The target is GH14968, a protein from the fly Drosophila grimshawi, and the cysteine-rich sequence used here may be just one of its domains.

Target sequence: MTANGMKIMRCGHALCNACYSTCRLAQTTCPYCYVVVFQLTKVGDDCVICCEPMLKNTMTYMNCEHALHTACLSAYRRHGFRSCPLCQSPLGQN

The starting design, a 75-residue helical minibinder: NLLKKQKKILKILFKNFTGTLSKKKYDYMSSVLKDLLKYIEEANKKLKHDEKELRKVVKKATKSFFDKIYEVVKQ

The site takes in strand and loop residues from target D46 to P53, a helical patch of A75, Y76, R78 and H79, and the loop from F81 to Q88. The binder faces it with helices 1 and 3. All structures and effects on binding described here come from calculation, not experiment. Each candidate carries mutations in the binder and is compared with the reference, the best design up to that point.

What happens with K63->W, in helix 3?

It is predicted to be helpful, and the candidate becomes the reference. The lysine makes no lasting contact, whereas the tryptophan lies against target I49, A75, Y76 and H79. Its broad ring probably covers a largely nonpolar surface that the lysine leaves unused. The binder also shifts, with its K5 gaining a salt bridge to target D46 and its N16 leaving target Q88.

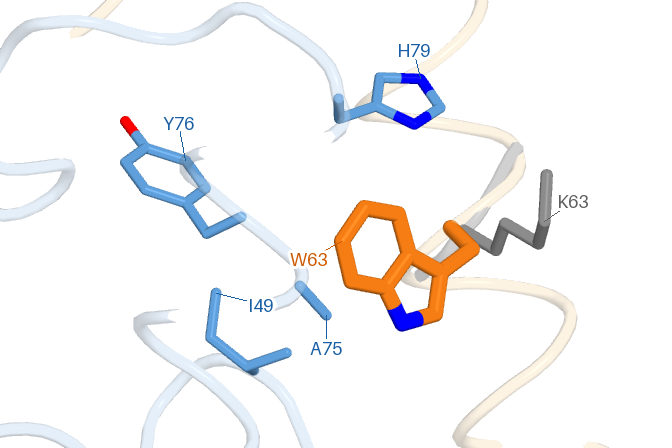
K63->W near target I49, A75, Y76 and H79, with the old binder laid onto the new pose, the old side chain gray, the new one orange and target residues blue. Only one of the repeated predictions is pictured each time, with dashes for its possible hydrogen bonds; the text goes by what most predictions agree on, which may be fewer bonds.

How does F66->N fare, a turn further along?

The calculation strongly disfavors it. The phenylalanine rests against target I49, Y76 and F81, and with asparagine the binder can no longer be placed reliably. A small polar amide is presumably a poor partner for this hydrophobic cluster.

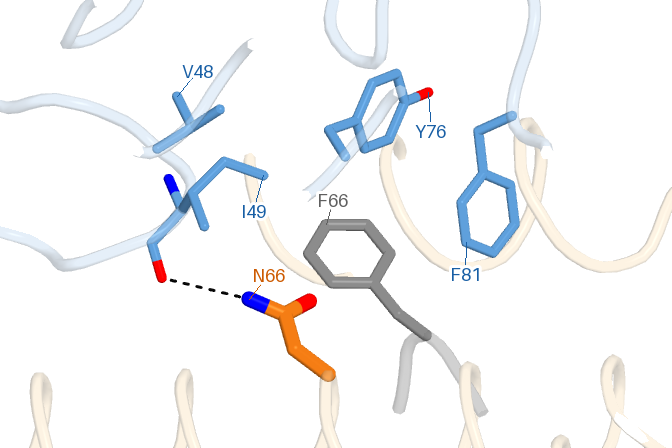
F66->N with target V48, I49, Y76 and F81.

What about T62->W, also in helix 3?

This candidate is expected to be a much weaker binder. Like the threonine, the tryptophan touches target I49, and it adds a hydrogen bond to the backbone of target V48. However, binder V58 loses target C51 and binder F17 loses target Q88. The ring may be too bulky here, disturbing the fit around it.

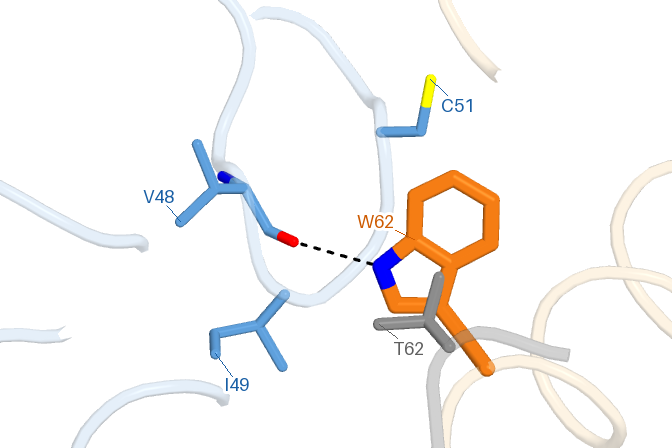
T62->W with target V48, I49 and C51.

What comes of combining K5->R, V58->A, W63->K and F66->M?

The set is predicted to be harmless but no improvement, so the reference stays. Position 63 gives up its contacts, while the methionine keeps those of the phenylalanine and adds target H79. The arginine retains the salt bridge to target D46 and reaches V48, the alanine still meets target C51, and the pose shifts. Gains may offset the loss of the tryptophan, but their shares cannot be separated.

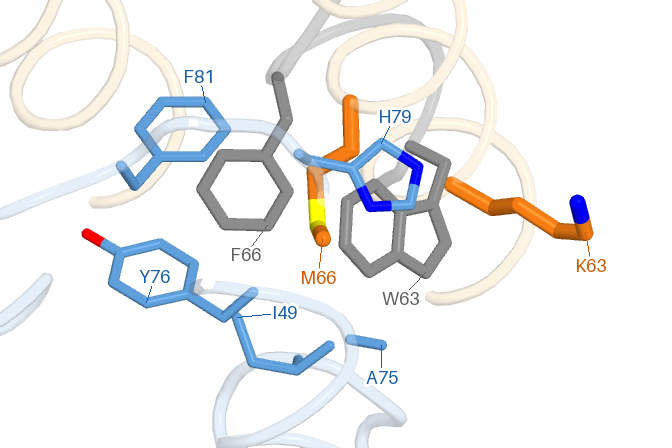
F66->M and W63->K with target I49, A75, Y76, H79 and F81.

Does R55->H, early in helix 3, make a difference?

The calculation is essentially indifferent, and the mutation is not kept. Histidine stays against target E52 but lacks the arginine's salt bridge to it, which suggests that this charge pair contributes little.

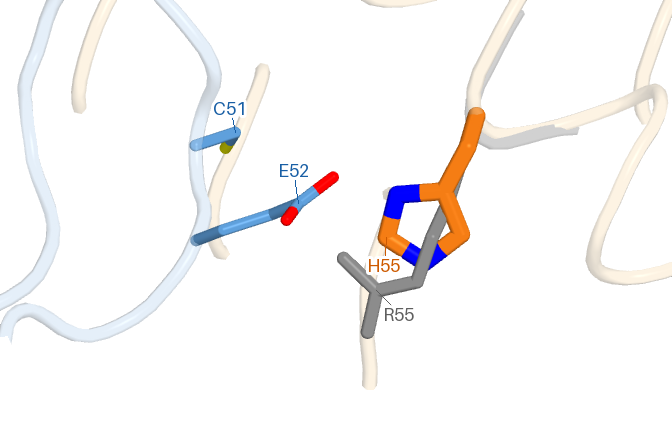
R55->H with target C51 and E52.

And V58->M, in the same helix?

It is favored by the calculation and joins the reference. Both side chains touch target C51, though the longer, flexible methionine may fit it more snugly. Nearby, binder R55 gains a salt bridge to target D46 and a hydrogen bond to the C51 backbone, while binder K5 lets go of D46. The benefit may therefore be partly indirect.

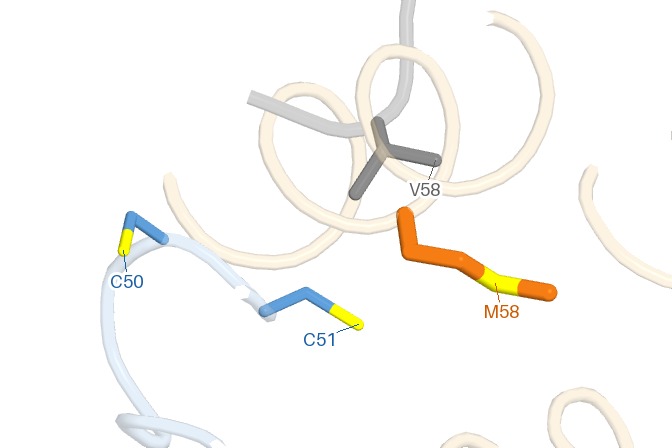
V58->M with target C50 and C51.

How do L2->W, N16->Q, R55->I and Y70->F work together?

They are predicted to be very harmful. The glutamine touches target L86 but loses the asparagine's hydrogen bonds to the backbone of P85 and L86. The isoleucine cannot form the arginine's polar links to target D46 and C51. Position 2 remains marginal, and position 70 keeps its partners. The lost polar contacts are a plausible cause, though no single mutation can be blamed.

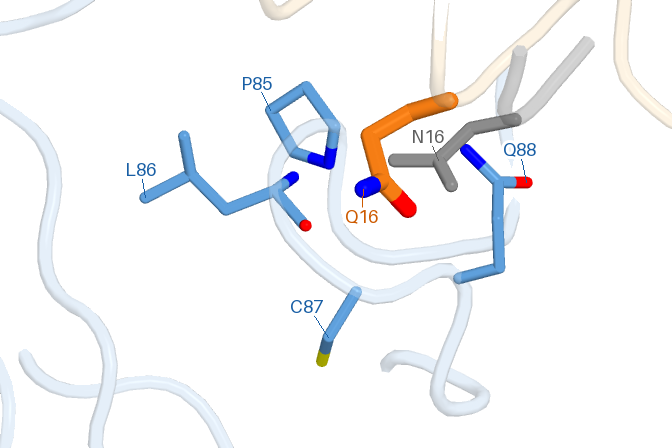
N16->Q with target P85, L86, C87 and Q88.

What does K52->R do, in the binder's helix 3?

It is predicted to be harmless, with no gain, and the reference stands. Neither side chain has a persistent target contact, and the charge is unchanged.

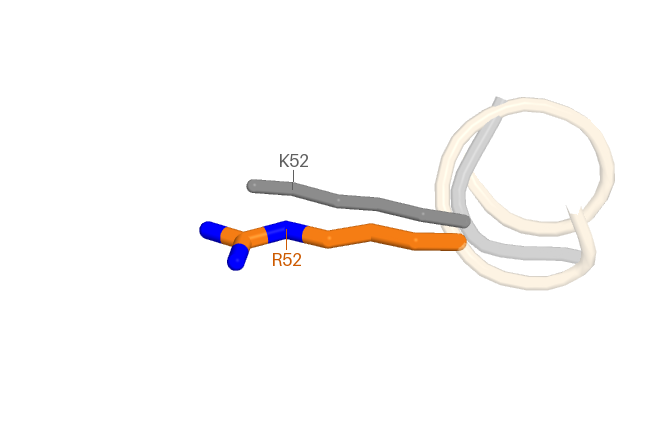
K52->R, with no target residue close enough to be drawn.

What is the effect of I9->F, I12->V, K59->I and Y70->S?

A much weaker binder is expected. The phenylalanine extends from target V48 to P85 and L86, while positions 12 and 59 keep their partners. The serine only grazes target H79 and F81, which the tyrosine covers, and binder M58 loses target C51. Too little bulk at 70 or crowding at 9 could be responsible.

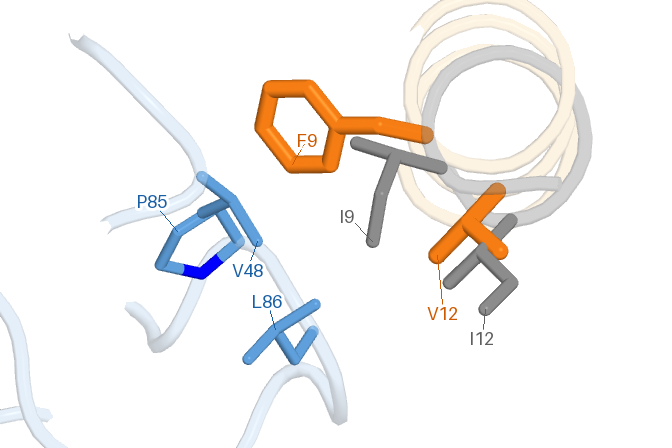
I9->F and I12->V with target V48, P85 and L86.

How does K5->R, in helix 1, do on its own?

The calculation neither favors nor disfavors it, so lysine stays. Arginine forms a salt bridge to target D46 where the lysine has no stable contact. Such a pair, probably exposed to water, seems to be worth little.

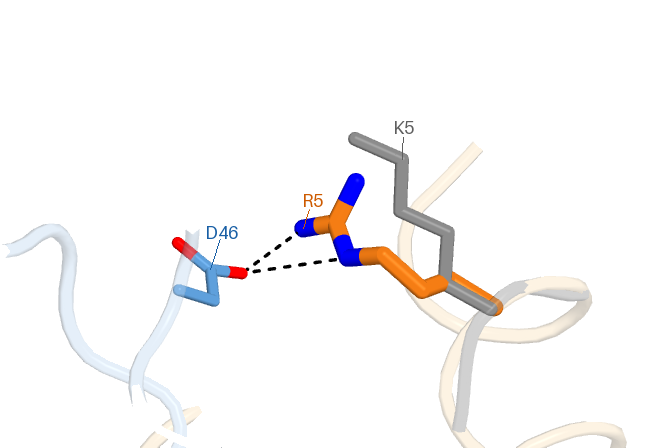
K5->R with target D46.

What follows from I12->N, F17->M, F66->M and I69->T?

This candidate is expected to be a stronger binder and becomes the reference. The isoleucine at 12 simply leans on target L86, whereas the asparagine hydrogen-bonds to Q88 and the backbone of P85 and L86. Binder N16 gives up those backbone partners and bonds instead to target Y76 and the backbone of S83 and C84. Small amides plausibly suit this loop's available backbone groups.

M66 adds target H79 to I49, Y76 and F81. T69 keeps contact with target F81, M17 only brushes it, and binder Q6 gains a hydrogen bond to the target V48 backbone. This comparison credits only the set as a whole.

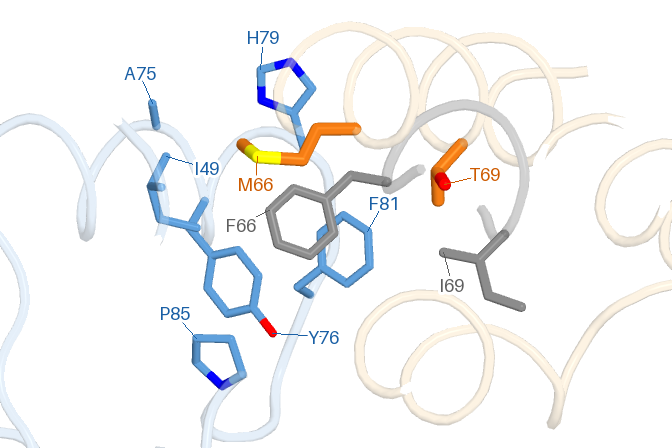
F66->M and I69->T with target I49, A75, Y76, H79, F81 and P85.

What if M66->F is now made alone?

It is predicted to be very harmful. Phenylalanine meets the same target residues, I49, Y76, H79 and F81, but binder W63 loses its hydrogen bond to the I49 backbone and binder D67 loses its bond to H79. The rigid ring, workable in earlier designs, may keep its neighbors from settling in this arrangement. Here the methionine itself matters to the prediction.

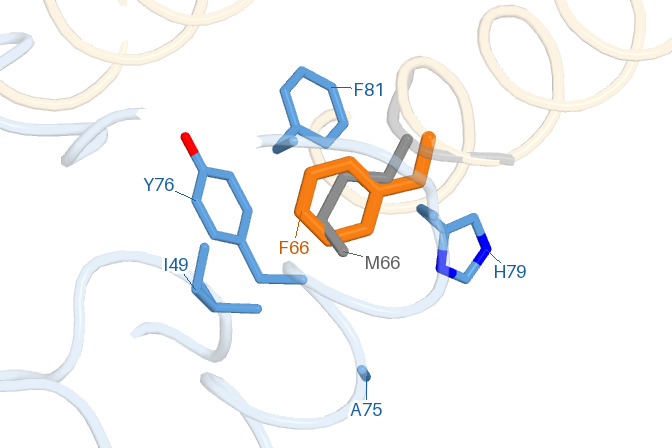
M66->F with target I49, A75, Y76, H79 and F81.

Does K24->R, in helix 2, change anything?

It is predicted to be harmless and is left aside. Neither lysine nor arginine engages the target in a lasting way.

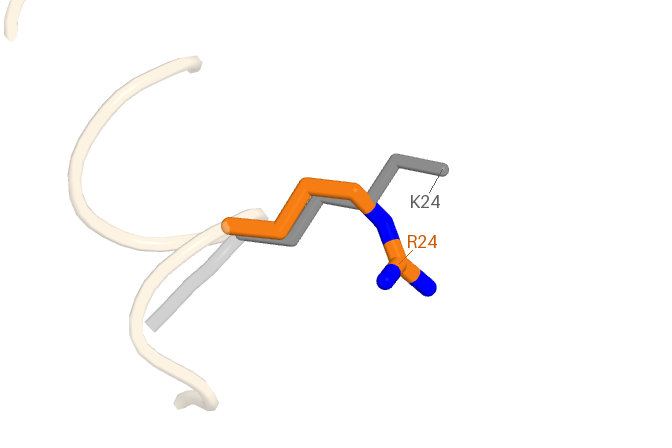
K24->R, with no target residue close enough to be drawn.

How does K5->R behave in the current reference?

The candidate is expected to bind about equally well and is not adopted. The lysine just skims target D46 and V48, while arginine contacts both and forms a salt bridge with D46. Again, the added charge pair brings no evident benefit.

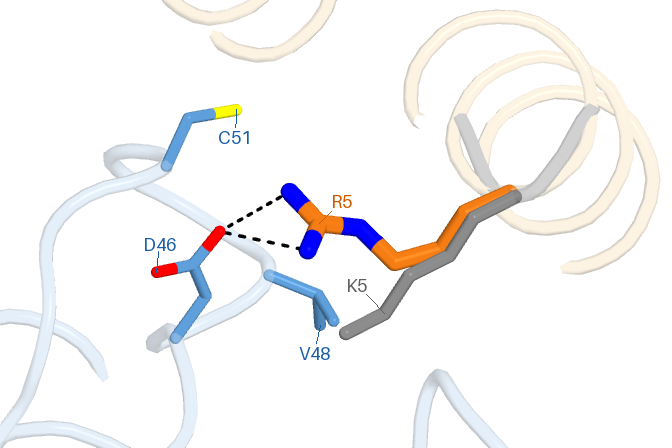
K5->R with target D46, V48 and C51.

What about N12->L, L13->Y, N16->L and M66->K together?

The combination is heavily disfavored by the calculation, which finds no dependable placement for the binder. Leucines cannot supply the asparagines' hydrogen bonds to the target loop. Tyrosine adds bulk where L13 meets target Y76 and F81, and lysine brings a charge to the hydrophobic cluster around M66. Any of these could contribute.

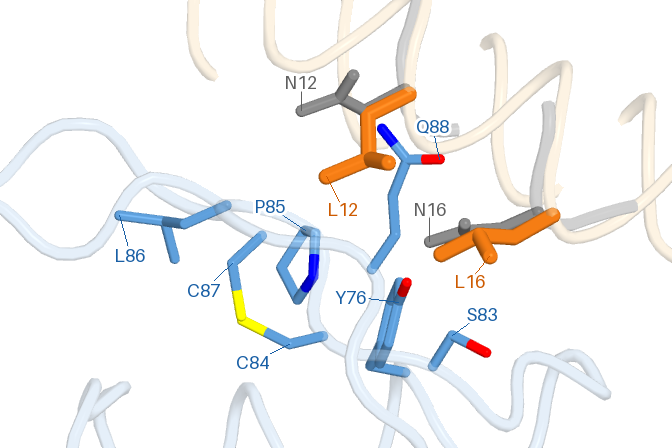
N16->L and N12->L, laid onto the earlier design's pose, with target Y76, S83, C84, P85, L86, C87 and Q88.

What does the charge reversal K68->E do, in helix 3?

The calculation shows no real preference, and the reference is unchanged. Neither side chain holds a target contact, which probably explains why the charge matters so little.

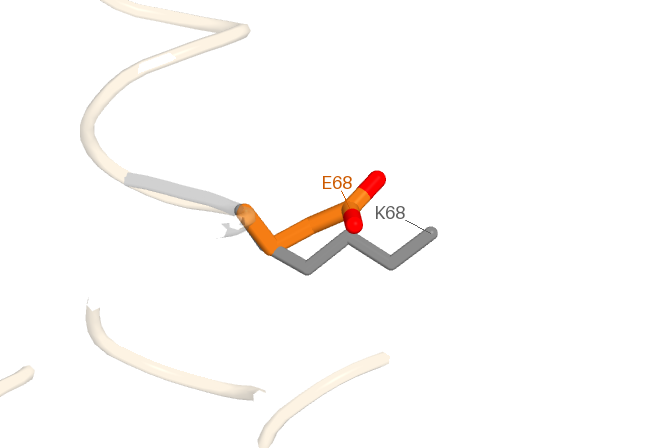
K68->E, with no target residue close enough to be drawn.

And Y70->L, near the end of that helix?

It is predicted to be harmless, without earning a place in the reference. Leucine lies against target H79 as the tyrosine does, so neither the ring nor its hydroxyl appears necessary in this design.

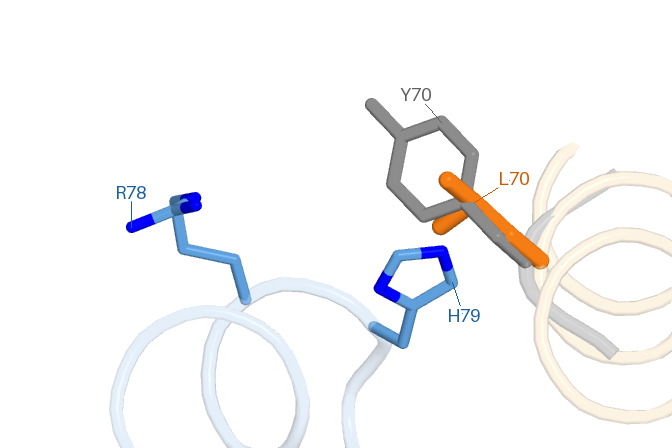
Y70->L with target R78 and H79.

What results from N12->H, L13->F, N16->M and K59->R?

The expectation is a far weaker binder. Histidine keeps a hydrogen bond to the target L86 backbone but loses those to P85 and Q88. Methionine abandons target Y76, S83 and C84 for Q88, and phenylalanine trades target Y76 and F81 for V48 and P85. Binder Q6 also loses its hold. The arginine gains a salt bridge to target E52 and a hydrogen bond to the C50 backbone, but these seem insufficient to offset the rearranged helix 1.

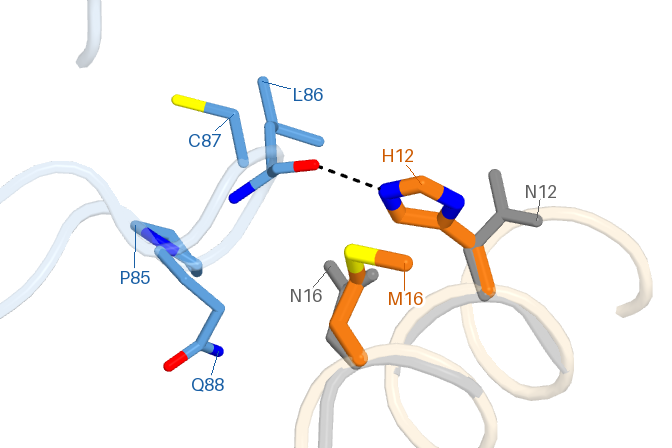
N16->M and N12->H, with the old binder laid onto the new pose, near target P85, L86, C87 and Q88.

The best design overall carries I12->N, F17->M, V58->M, K63->W, F66->M and I69->T. It is expected to be a much stronger binder than the start, and its interface is modelled with confidence.

Final sequence: NLLKKQKKILKNLFKNMTGTLSKKKYDYMSSVLKDLLKYIEEANKKLKHDEKELRKVMKKATWSFMDKTYEVVKQ

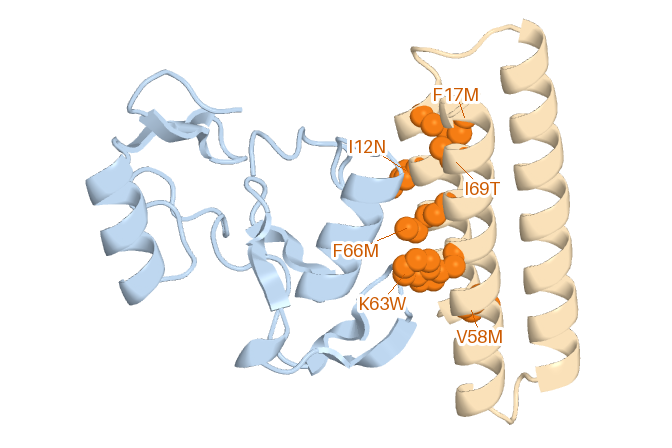
The whole final complex, with the target pale blue, the binder pale orange and side chains that differ from the start as orange spheres.

For this target, the predictions favor nonpolar coverage of I49, A75, Y76, H79 and F81 by the binder's helix 3. That means a broad tryptophan at 63, a flexible methionine at 66 and a compact residue such as threonine at 62. Methionine at 58 suits target C51, and either tyrosine or leucine serves at 70. In helix 1, the favored pattern has N12 and N16 hydrogen-bonding to the target loop from S83 to Q88, Q6 bonding to the V48 backbone, and aliphatic residues at 9 and 13. Support for this pattern comes only from grouped mutations.

The predictions argue against asparagine at 66, phenylalanine there once the interface has rearranged, tryptophan at 62, and combinations that replace both helix 1 asparagines. They give little reason to pursue extra salt bridges to target D46 or E52, or to alter binder positions 24, 52 and 68, which make no sustained contact with the target.